# Antibody substitutions against a DUF354 domain-containing protein

The target is a bacterial DUF354 domain-containing protein: MKKLLLFFSHKLIPEQIKAAKEIGIEEFVYLPPDLQTLFSNVPPDLGSLRNYAKPLVDFLQENTKKGDFALIQGDFGLCCILVNEAKKLGVVPVYATTKRIVKERNIDGKVAKYSEFQFVRFRRYE

The starting antibody Fv, with heavy (H:) and light (L:) chains each numbered sequentially, is: VH: QVQLVQSGAEVKKPGSSVKVSCKASGYTFTSYSIHWVRQAPGQGLEWMGIILPVVGKAYYNQRFKGRVTITADESTSTAYMELSSLRSEDTAVYYCARTSYRTYGLTYWGQGTLVTVSS VL: DIVMTQTPLSLSVTPGQPASISCRSSQSLENFPPPDAVHWYLQKPGQSPQLLIYKVSNRYSGVPDRFSGSGSGTDFTLKISRVEAEDVGVYYCMQQVQIPPTFGQGTKLEIK

Computed backbone of the complex, before any changes:
């Protein structure tokens, strides 16, 4: 019985849920609200994230076992800390890959370019 | 076993400040946030702010902008809420509360601290 | 800020009869992680609030099974299948999906 812990600032979309089930995930674990706040709102003026990340690292340690998965996607520094900890625990850290699709739209006779991002797969952090 | 014990009732004059304490026991203080919620007489619950003790970072309800300071002292496992420039409408019971990982909600509440602001 | 609007604000119920309390959010909560951080609290007279229902529909420890919660998106409901005298107090819904967390105005339940 494998879990996917969600260090992630969005609700999973159906394609992501399907992809997780295809790799054997049976349970999805969102962060508690206070931890979600920490993960999603990393202050840009902090010089170090080691203390900031501590409750998130504790949650990862206490709520996983070897072979579980963790989706870790957000602030680069915080993700680095969490990915390293997951690897120590035998937890498989992953991120969601996307395909950028550039589209064009006519707005008042002008061509405006914009991007859409479509989920492709979960990829392991190596 | 989780306990949040608050300081006693206070009577204050308008324009002064009050600092309410919330002593935590029965868990690792730095592992959980402390929320502050107040309730004026006969009124509903109003969220004031949160502190994450491990980083000392506080987030506030904008309704209290500039008047509320929330701090934590890890060495005593105590959170504090200070409200300045008190007005009569700040008369309320002030609560501290903590979440749990199982419920995600405000599971553990202090007993409340009545602050009366009168001239 | 997400506004939580409770209806009714006051209920007077004959013992043994059902009660229902609605909580509506000013925007859909389904796109937040977690989308189900909506809780119900009961404040009995003279007491601190106590957690009653967590994550929309889960009863907290010691809460009788006559209490149930449901809902998603913008609409959340607390039901009491048979009101008892001990259920007297003020019921609050709360969203905890985004800062600032916000409470509904409260619904005062009284025995008729």
């Amino acid at each position: 019985m494998k879990k996917l812990l969600l260090f992630f600032s969005h609700k999973l979309i159906p394609e992501q849920i399907k992809a997780a089930k295809e790799i054997g995930i049976e349970e999805f674990v969102y962060l508690p609200p206070d931890l979600q706040t920490l993960f999603s709102n990393v202050p840009p003026d902090l010089g170090s994230l080691r203390n900031y990340a501590k409750p998130l690292v504790d949650f990862l340690q206490e709520n996983t076992k070897k072979g579980d998965f963790a989706l870790i996607q957000g602030d680069f520094g915080l993700c680095c800390i969490l990915v390293n900890e997951a690897k120590k625990l035998g937890v498989v850290p992953v991120y969601a890959t996307t395909k950028r699709i550039v589209k064009e739209r006519n707005i008042d006779g002008k061509v405006a370019k914009y991007s859409e991002f479509q989920f492709v797969r979960f990829r392991r952090y190596e | 076993q989780v306990q949040l014990v608050q300081s006693g009732a206070e009577v204050k004059k308008p324009g002064s400040s009050v600092k309410v304490s919330c002593k935590a026991s029965g868990y690792t203080f730095t592992s959980y946030s402390i929320h502050w919620v107040r309730q004026a007489p006969g009124q509903g619950l109003e969220w004031m702010g949160i502190i994450l003790p491990v980083v000392g970072k506080a987030y506030y309800n904008q309704r209290f902008k500039g008047r509320v300071t929330i701090t934590a002292d890890e060495s005593t496992s105590t959170a504090y809420m200070e409200l300045s420039s008190l007005r009569s409408e700040d008369t309320a019971v002030y609560y501290c509360a903590r979440t749990s990982y199982r419920t995600y909600g405000l599971t553990y509440w202090g007993q409340g601290t009545l602050v009366t602001v009168s001239s | 800020d997400i506004v939580m609007t409770q209806t009714p604000l006051s209920l007077s119920v004959t013992p043994g009869q059902p009660a229902s309390i609605s909580c509506r959010s000013s925007q859909s909560l389904e796109n937040f992680p977690p989308p189900d951080a909506v809780h119900w609290y009961l404040q009995k007279p003279g007491q601190s609030p106590q957690l009653l229902i967590y994550k929309v529909s889960n009863r907290y420890s010691g809460v009788p099974d006559r209490f149930s919660g449901s809902g998603s998106g913008t609409d959340f409901t607390l039901k009491i299948s048979r009101v008892e005298a001990e259920d007297v107090g003020v019921y609050y819904c709360m969203q905890q999906v985004q800062i600032p967390p916000t409470f509904g105005q409260g619904t005062k339940l009284e025995i008729k």

All structures and outcomes here are computed predictions, and none is confirmed by experiment.

1. What happens on changing H:serine 31 to phenylalanine in CDR-H1? The mutant ranks worse than the starting design. Serine only grazes target Asp58, and with phenylalanine the complex cannot be modelled reliably, so the contacts leave the cause open.

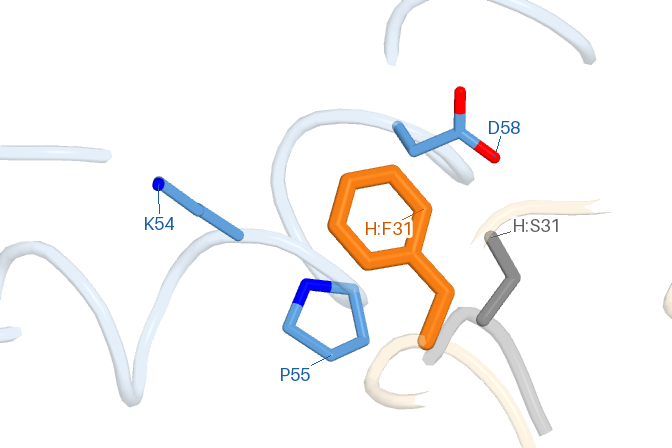
H:serine 31 (gray) to phenylalanine (orange), with target Lys54, Pro55 and Asp58 (blue). The close-ups each come from a single predicted structure, whose polar contacts are dashed; the description keeps to bonds found in a majority of the models.

2. How does L:isoleucine 99 to arginine in CDR-L3 fare? It is predicted to be neutral. Isoleucine rests against target Thr37, which arginine only brushes. Elsewhere, H:Val54 gains target Leu38 while L:Pro33 loses target Ser9 and Gln36, changes that may offset each other.

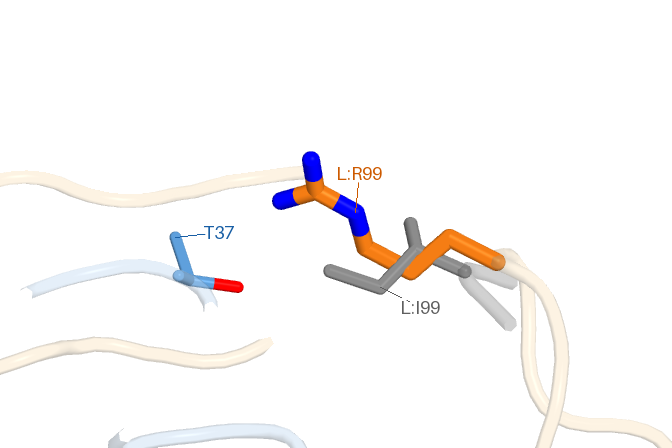
L:isoleucine 99 to arginine beside target Thr37, with the old binder laid onto the new pose.

3. What is the effect of L:glutamate 30 to valine in CDR-L1? The ranking hardly moves. Glutamate's backbone hydrogen-bonds to target Lys11, whereas valine has no consistent contact, suggesting that this bond is dispensable.

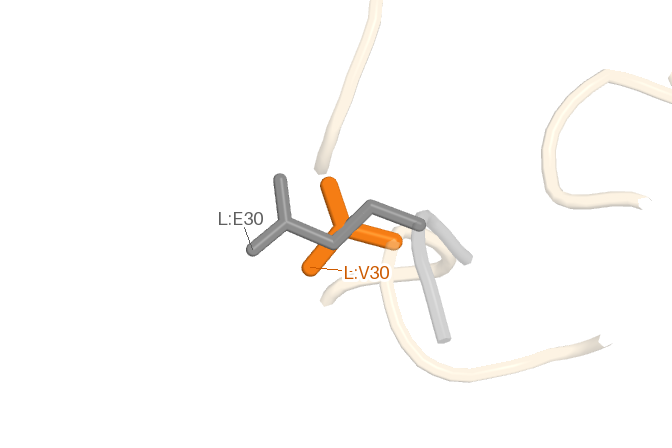
L:glutamate 30 to valine, overlaid in the new pose, with no target residue near enough to draw.

4. What about L:proline 34 to glutamate in the same loop? This mutant ranks far worse. Proline lies against target Tyr30, and the glutamate version yields no dependable pose. Proline's ring restricts the backbone, so it may be holding the loop in shape.

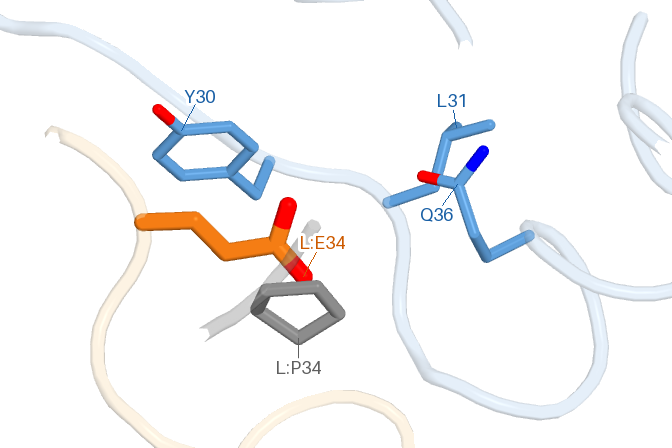
L:proline 34 to glutamate, laid onto the earlier pose, with target Tyr30, Leu31 and Gln36.

5. What follows from H:tyrosine 104 to asparagine in CDR-H3? The substitution is predicted to be strongly deleterious. Tyrosine hydrogen-bonds to the backbone of target Tyr30 and covers target Leu31, Pro32 and Pro33. The mutant's placement is uncertain, but asparagine is probably too short to do either job well.

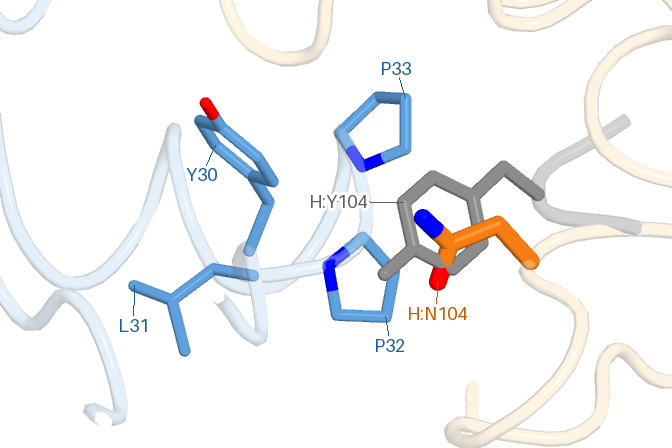
H:tyrosine 104 to asparagine, with target Tyr30 through Pro33.

6. And H:tyrosine 104 to glycine? It ranks worse. Glycine retains none of tyrosine's contacts, and the bond from L:Glu30 to target Lys11 also disappears. The missing aromatic side chain is again the likely cause, though the contacts do not explain why glycine costs less than asparagine.

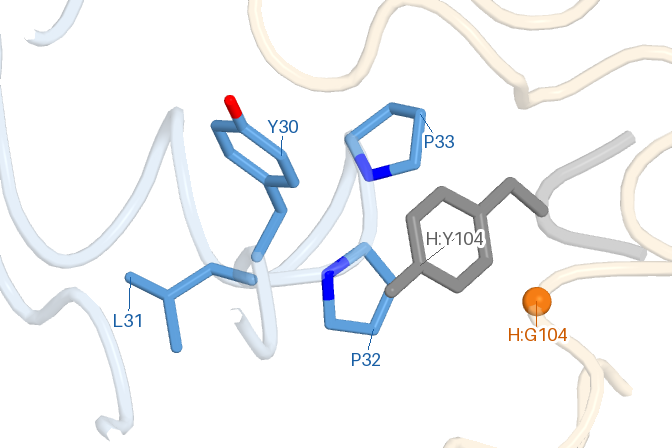
H:tyrosine 104 to glycine, with target Tyr30 through Pro33.

7. Where does L:proline 33 to histidine in CDR-L1 rank? It is about level with the start, which remains the best design so far. Proline touches target Ser9, His10, Tyr30 and Gln36, while histidine touches Lys11 and Tyr30. New hydrogen bonds from H:Ser31 to target Asp58 and L:Asn31 to target Lys11 may compensate for contacts lost here and at L:Glu30 and L:Ile99.

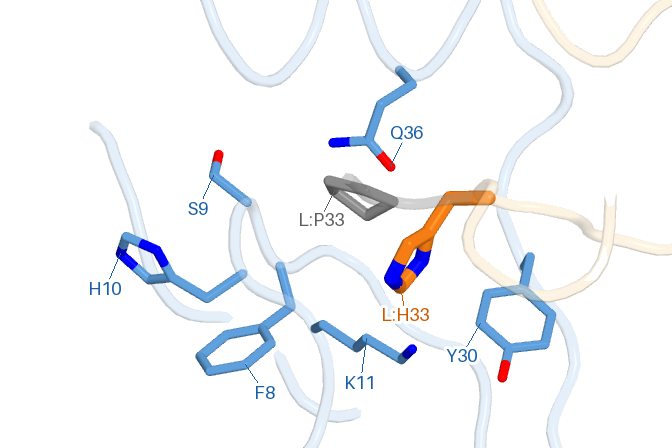
L:proline 33 to histidine, with target Phe8 through Lys11, Tyr30 and Gln36.

8. How does H:tyrosine 101 to histidine in CDR-H3 fare? It ranks far better and becomes the best design so far. Tyrosine sits against target Pro32, Leu35 and Phe59. In a shifted pose, histidine meets target Asp58, Phe59 and Glu62, hydrogen-bonding to Glu62 and, through its backbone, to Asn63. H:Ser31 and H:Tyr32 gain hydrogen bonds to target Asp58 and Glu62 respectively, while H:Ser33, H:His35 and H:Thr99 release target Asp34. The smaller, polar ring appears to suit this acidic helix face.

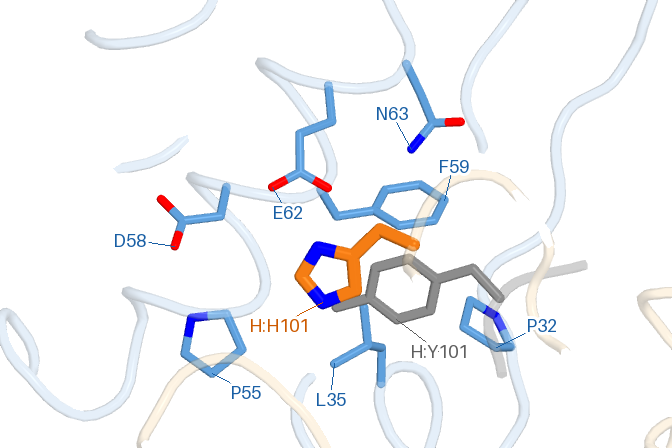
H:tyrosine 101 to histidine, with target Pro32, Leu35, Asp58, Phe59, Glu62 and Asn63.

9. With H:His101 carried forward, what does H:tyrosine 104 to asparagine do? It ranks far worse here too. Tyrosine still bonds to the backbone of target Tyr30 and now lies against target Pro32 and Phe59. Asparagine keeps only Pro32, suggesting that tyrosine's reach matters in both poses.

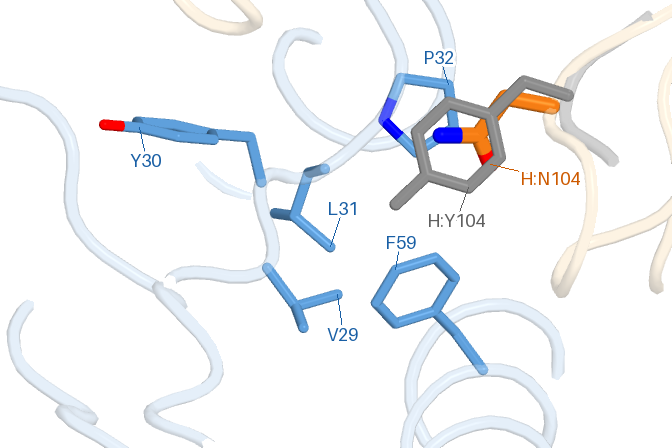
H:tyrosine 104 to asparagine, with target Val29 through Pro32 and Phe59.

10. What comes of L:proline 34 to methionine? It is predicted to be strongly deleterious. Proline contacts target Tyr30, while methionine spreads from Tyr30 through Pro33. However, H:His101 trades its packing against target Asp58 and Glu62 for Leu35. As with glutamate, a loss of loop rigidity may be responsible.

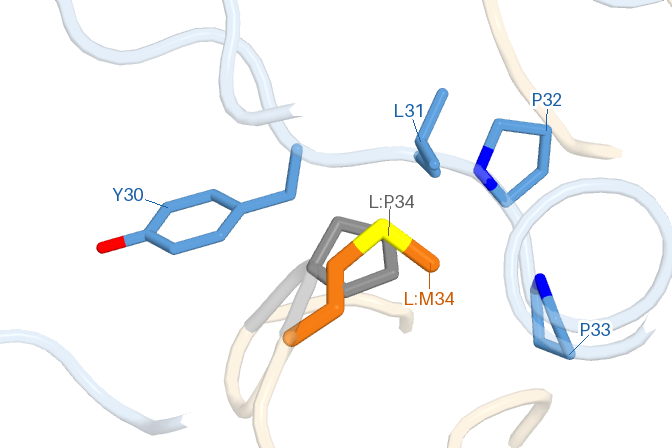
L:proline 34 to methionine, with target Tyr30 through Pro33.

11. How does H:threonine 28 to alanine in CDR-H1 compare? The substitution is predicted to be neutral. Threonine skims target Lys54, and alanine is just as loosely placed by Lys54 and Asp58, so this side chain probably contributes little.

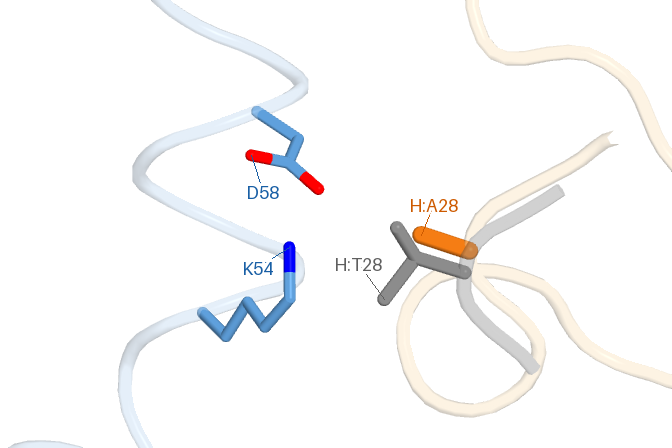
H:threonine 28 to alanine, with target Lys54 and Asp58.

12. What about H:tyrosine 32 to glutamine in that loop? The mutant ranks far worse. Tyrosine's hydrogen bond to target Glu62 disappears, as does the bond from H:Arg102 to that residue's backbone, although H:Tyr59 picks up target Thr37. Glutamine can donate hydrogen bonds but finds no lasting target partner, perhaps because it is shorter and more flexible.

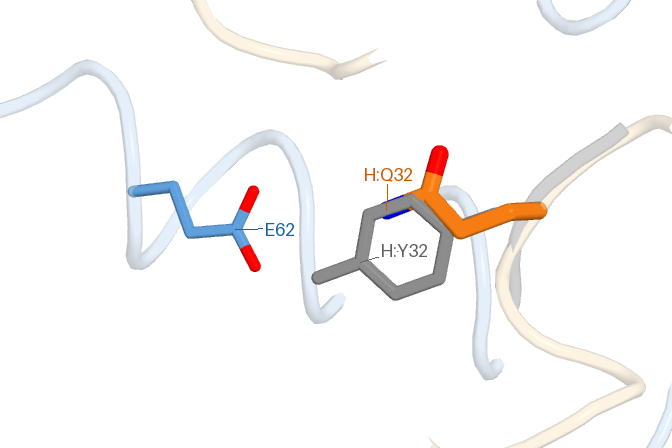
H:tyrosine 32 to glutamine, with target Glu62.

13. What is the effect of L:proline 33 to tyrosine? It is predicted to be deleterious. Proline now touches just target Tyr30, and tyrosine adds Leu6 and Gln36. Yet target Glu62 loses its packing with H:His101 and its backbone bond to H:Arg102. Since histidine is tolerated in the earlier pose, the cost may reflect tyrosine's greater bulk or the changed pose.

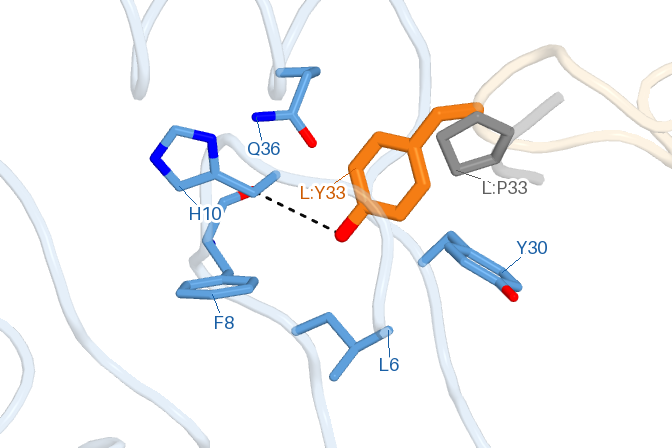
L:proline 33 to tyrosine, with target Leu6, Phe8, His10, Tyr30 and Gln36.

14. Where does H:isoleucine 50 to arginine in CDR-H2 rank? It ranks far worse. Isoleucine scarcely reaches target Asp34, and arginine presses against it without forming a salt bridge. Despite extra packing elsewhere, H:Arg102 loses its bond to the backbone of target Glu62. A long, charged side chain may be hard to accommodate here.

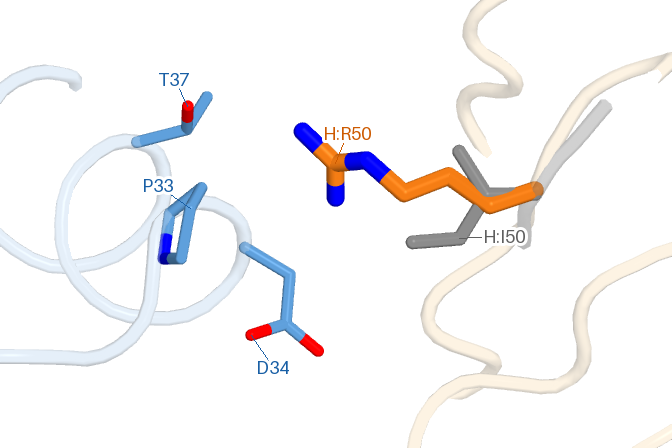
H:isoleucine 50 to arginine, with target Pro33, Asp34 and Thr37.

15. What follows from L:proline 100 to leucine in CDR-L3? It is predicted to be beneficial and joins H:His101 in the best design so far. Neither residue contacts the target consistently. H:Val55 gains target Leu38 while L:Pro34 loses target Tyr30, so the effect is presumably indirect, and the contacts do not settle its cause.

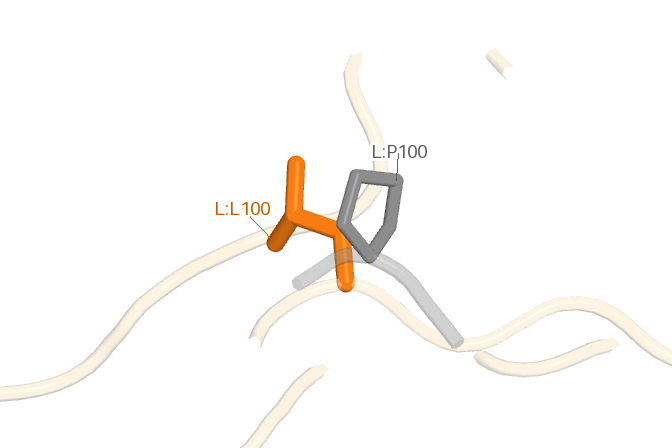
L:proline 100 to leucine, with no target residue near enough to draw.

16. How does H:serine 31 to lysine fare? It ranks worse. Serine hydrogen-bonds to target Asp58, whereas lysine forms a salt bridge with it and also leans on target Lys54. Among other rearrangements, H:His101 trades packing against target Glu62 for Leu35. Together with the phenylalanine result, this suggests that a small residue fits better here.

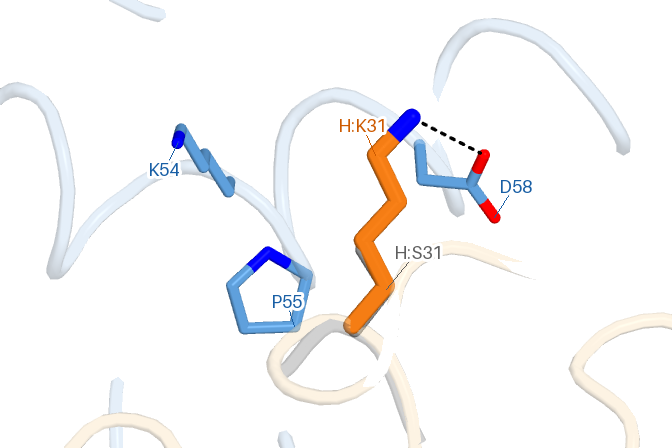
H:serine 31 to lysine, with target Lys54, Pro55 and Asp58.

The best design overall combines H:tyrosine 101 to histidine with L:proline 100 to leucine. It ranks far better than the start and has a confidently predicted interface.

Its sequence is: VH: QVQLVQSGAEVKKPGSSVKVSCKASGYTFTSYSIHWVRQAPGQGLEWMGIILPVVGKAYYNQRFKGRVTITADESTSTAYMELSSLRSEDTAVYYCARTSHRTYGLTYWGQGTLVTVSS VL: DIVMTQTPLSLSVTPGQPASISCRSSQSLENFPPPDAVHWYLQKPGQSPQLLIYKVSNRYSGVPDRFSGSGSGTDFTLKISRVEAEDVGVYYCMQQVQILPTFGQGTKLEIK

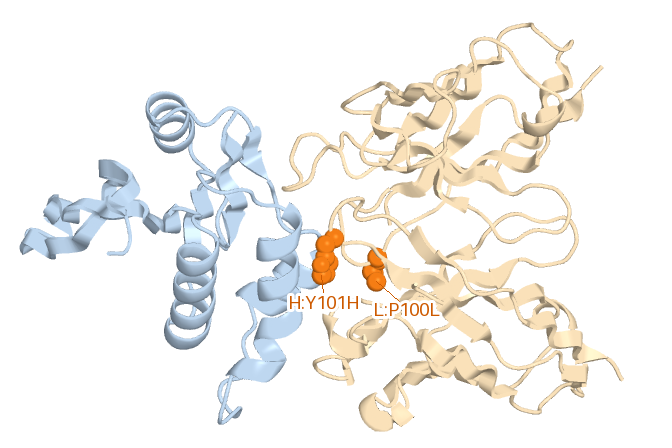
The final complex, with the target pale blue, the binder pale orange, and H:His101 and L:Leu100 as orange spheres.

Against this target, the predictions favor hydrogen-bonding partners for the helix bearing Asp58, Glu62 and Asn63: a compact polar ring at H:His101, a small hydroxyl at H:Ser31 and a long aromatic donor at H:Tyr32, supported by H:Arg102. They also favor the ring and hydroxyl of H:Tyr104, which reaches target Pro32, Phe59 and the Tyr30 backbone. In the light chain, rigid L:Pro34 and leucine at L:100 are preferred. Nonpolar H:Leu52, H:Val54 and H:Val55 cover the patch around target Leu38 and Tyr52, although alternatives there are untested.

The predictions argue against shortening H:Tyr32 or H:Tyr104, replacing L:Pro34, enlarging H:Ser31, or introducing arginine at H:50 or tyrosine at L:33. Added contacts, even a salt bridge, are not favored when they come with a loss of contacts to target Glu62.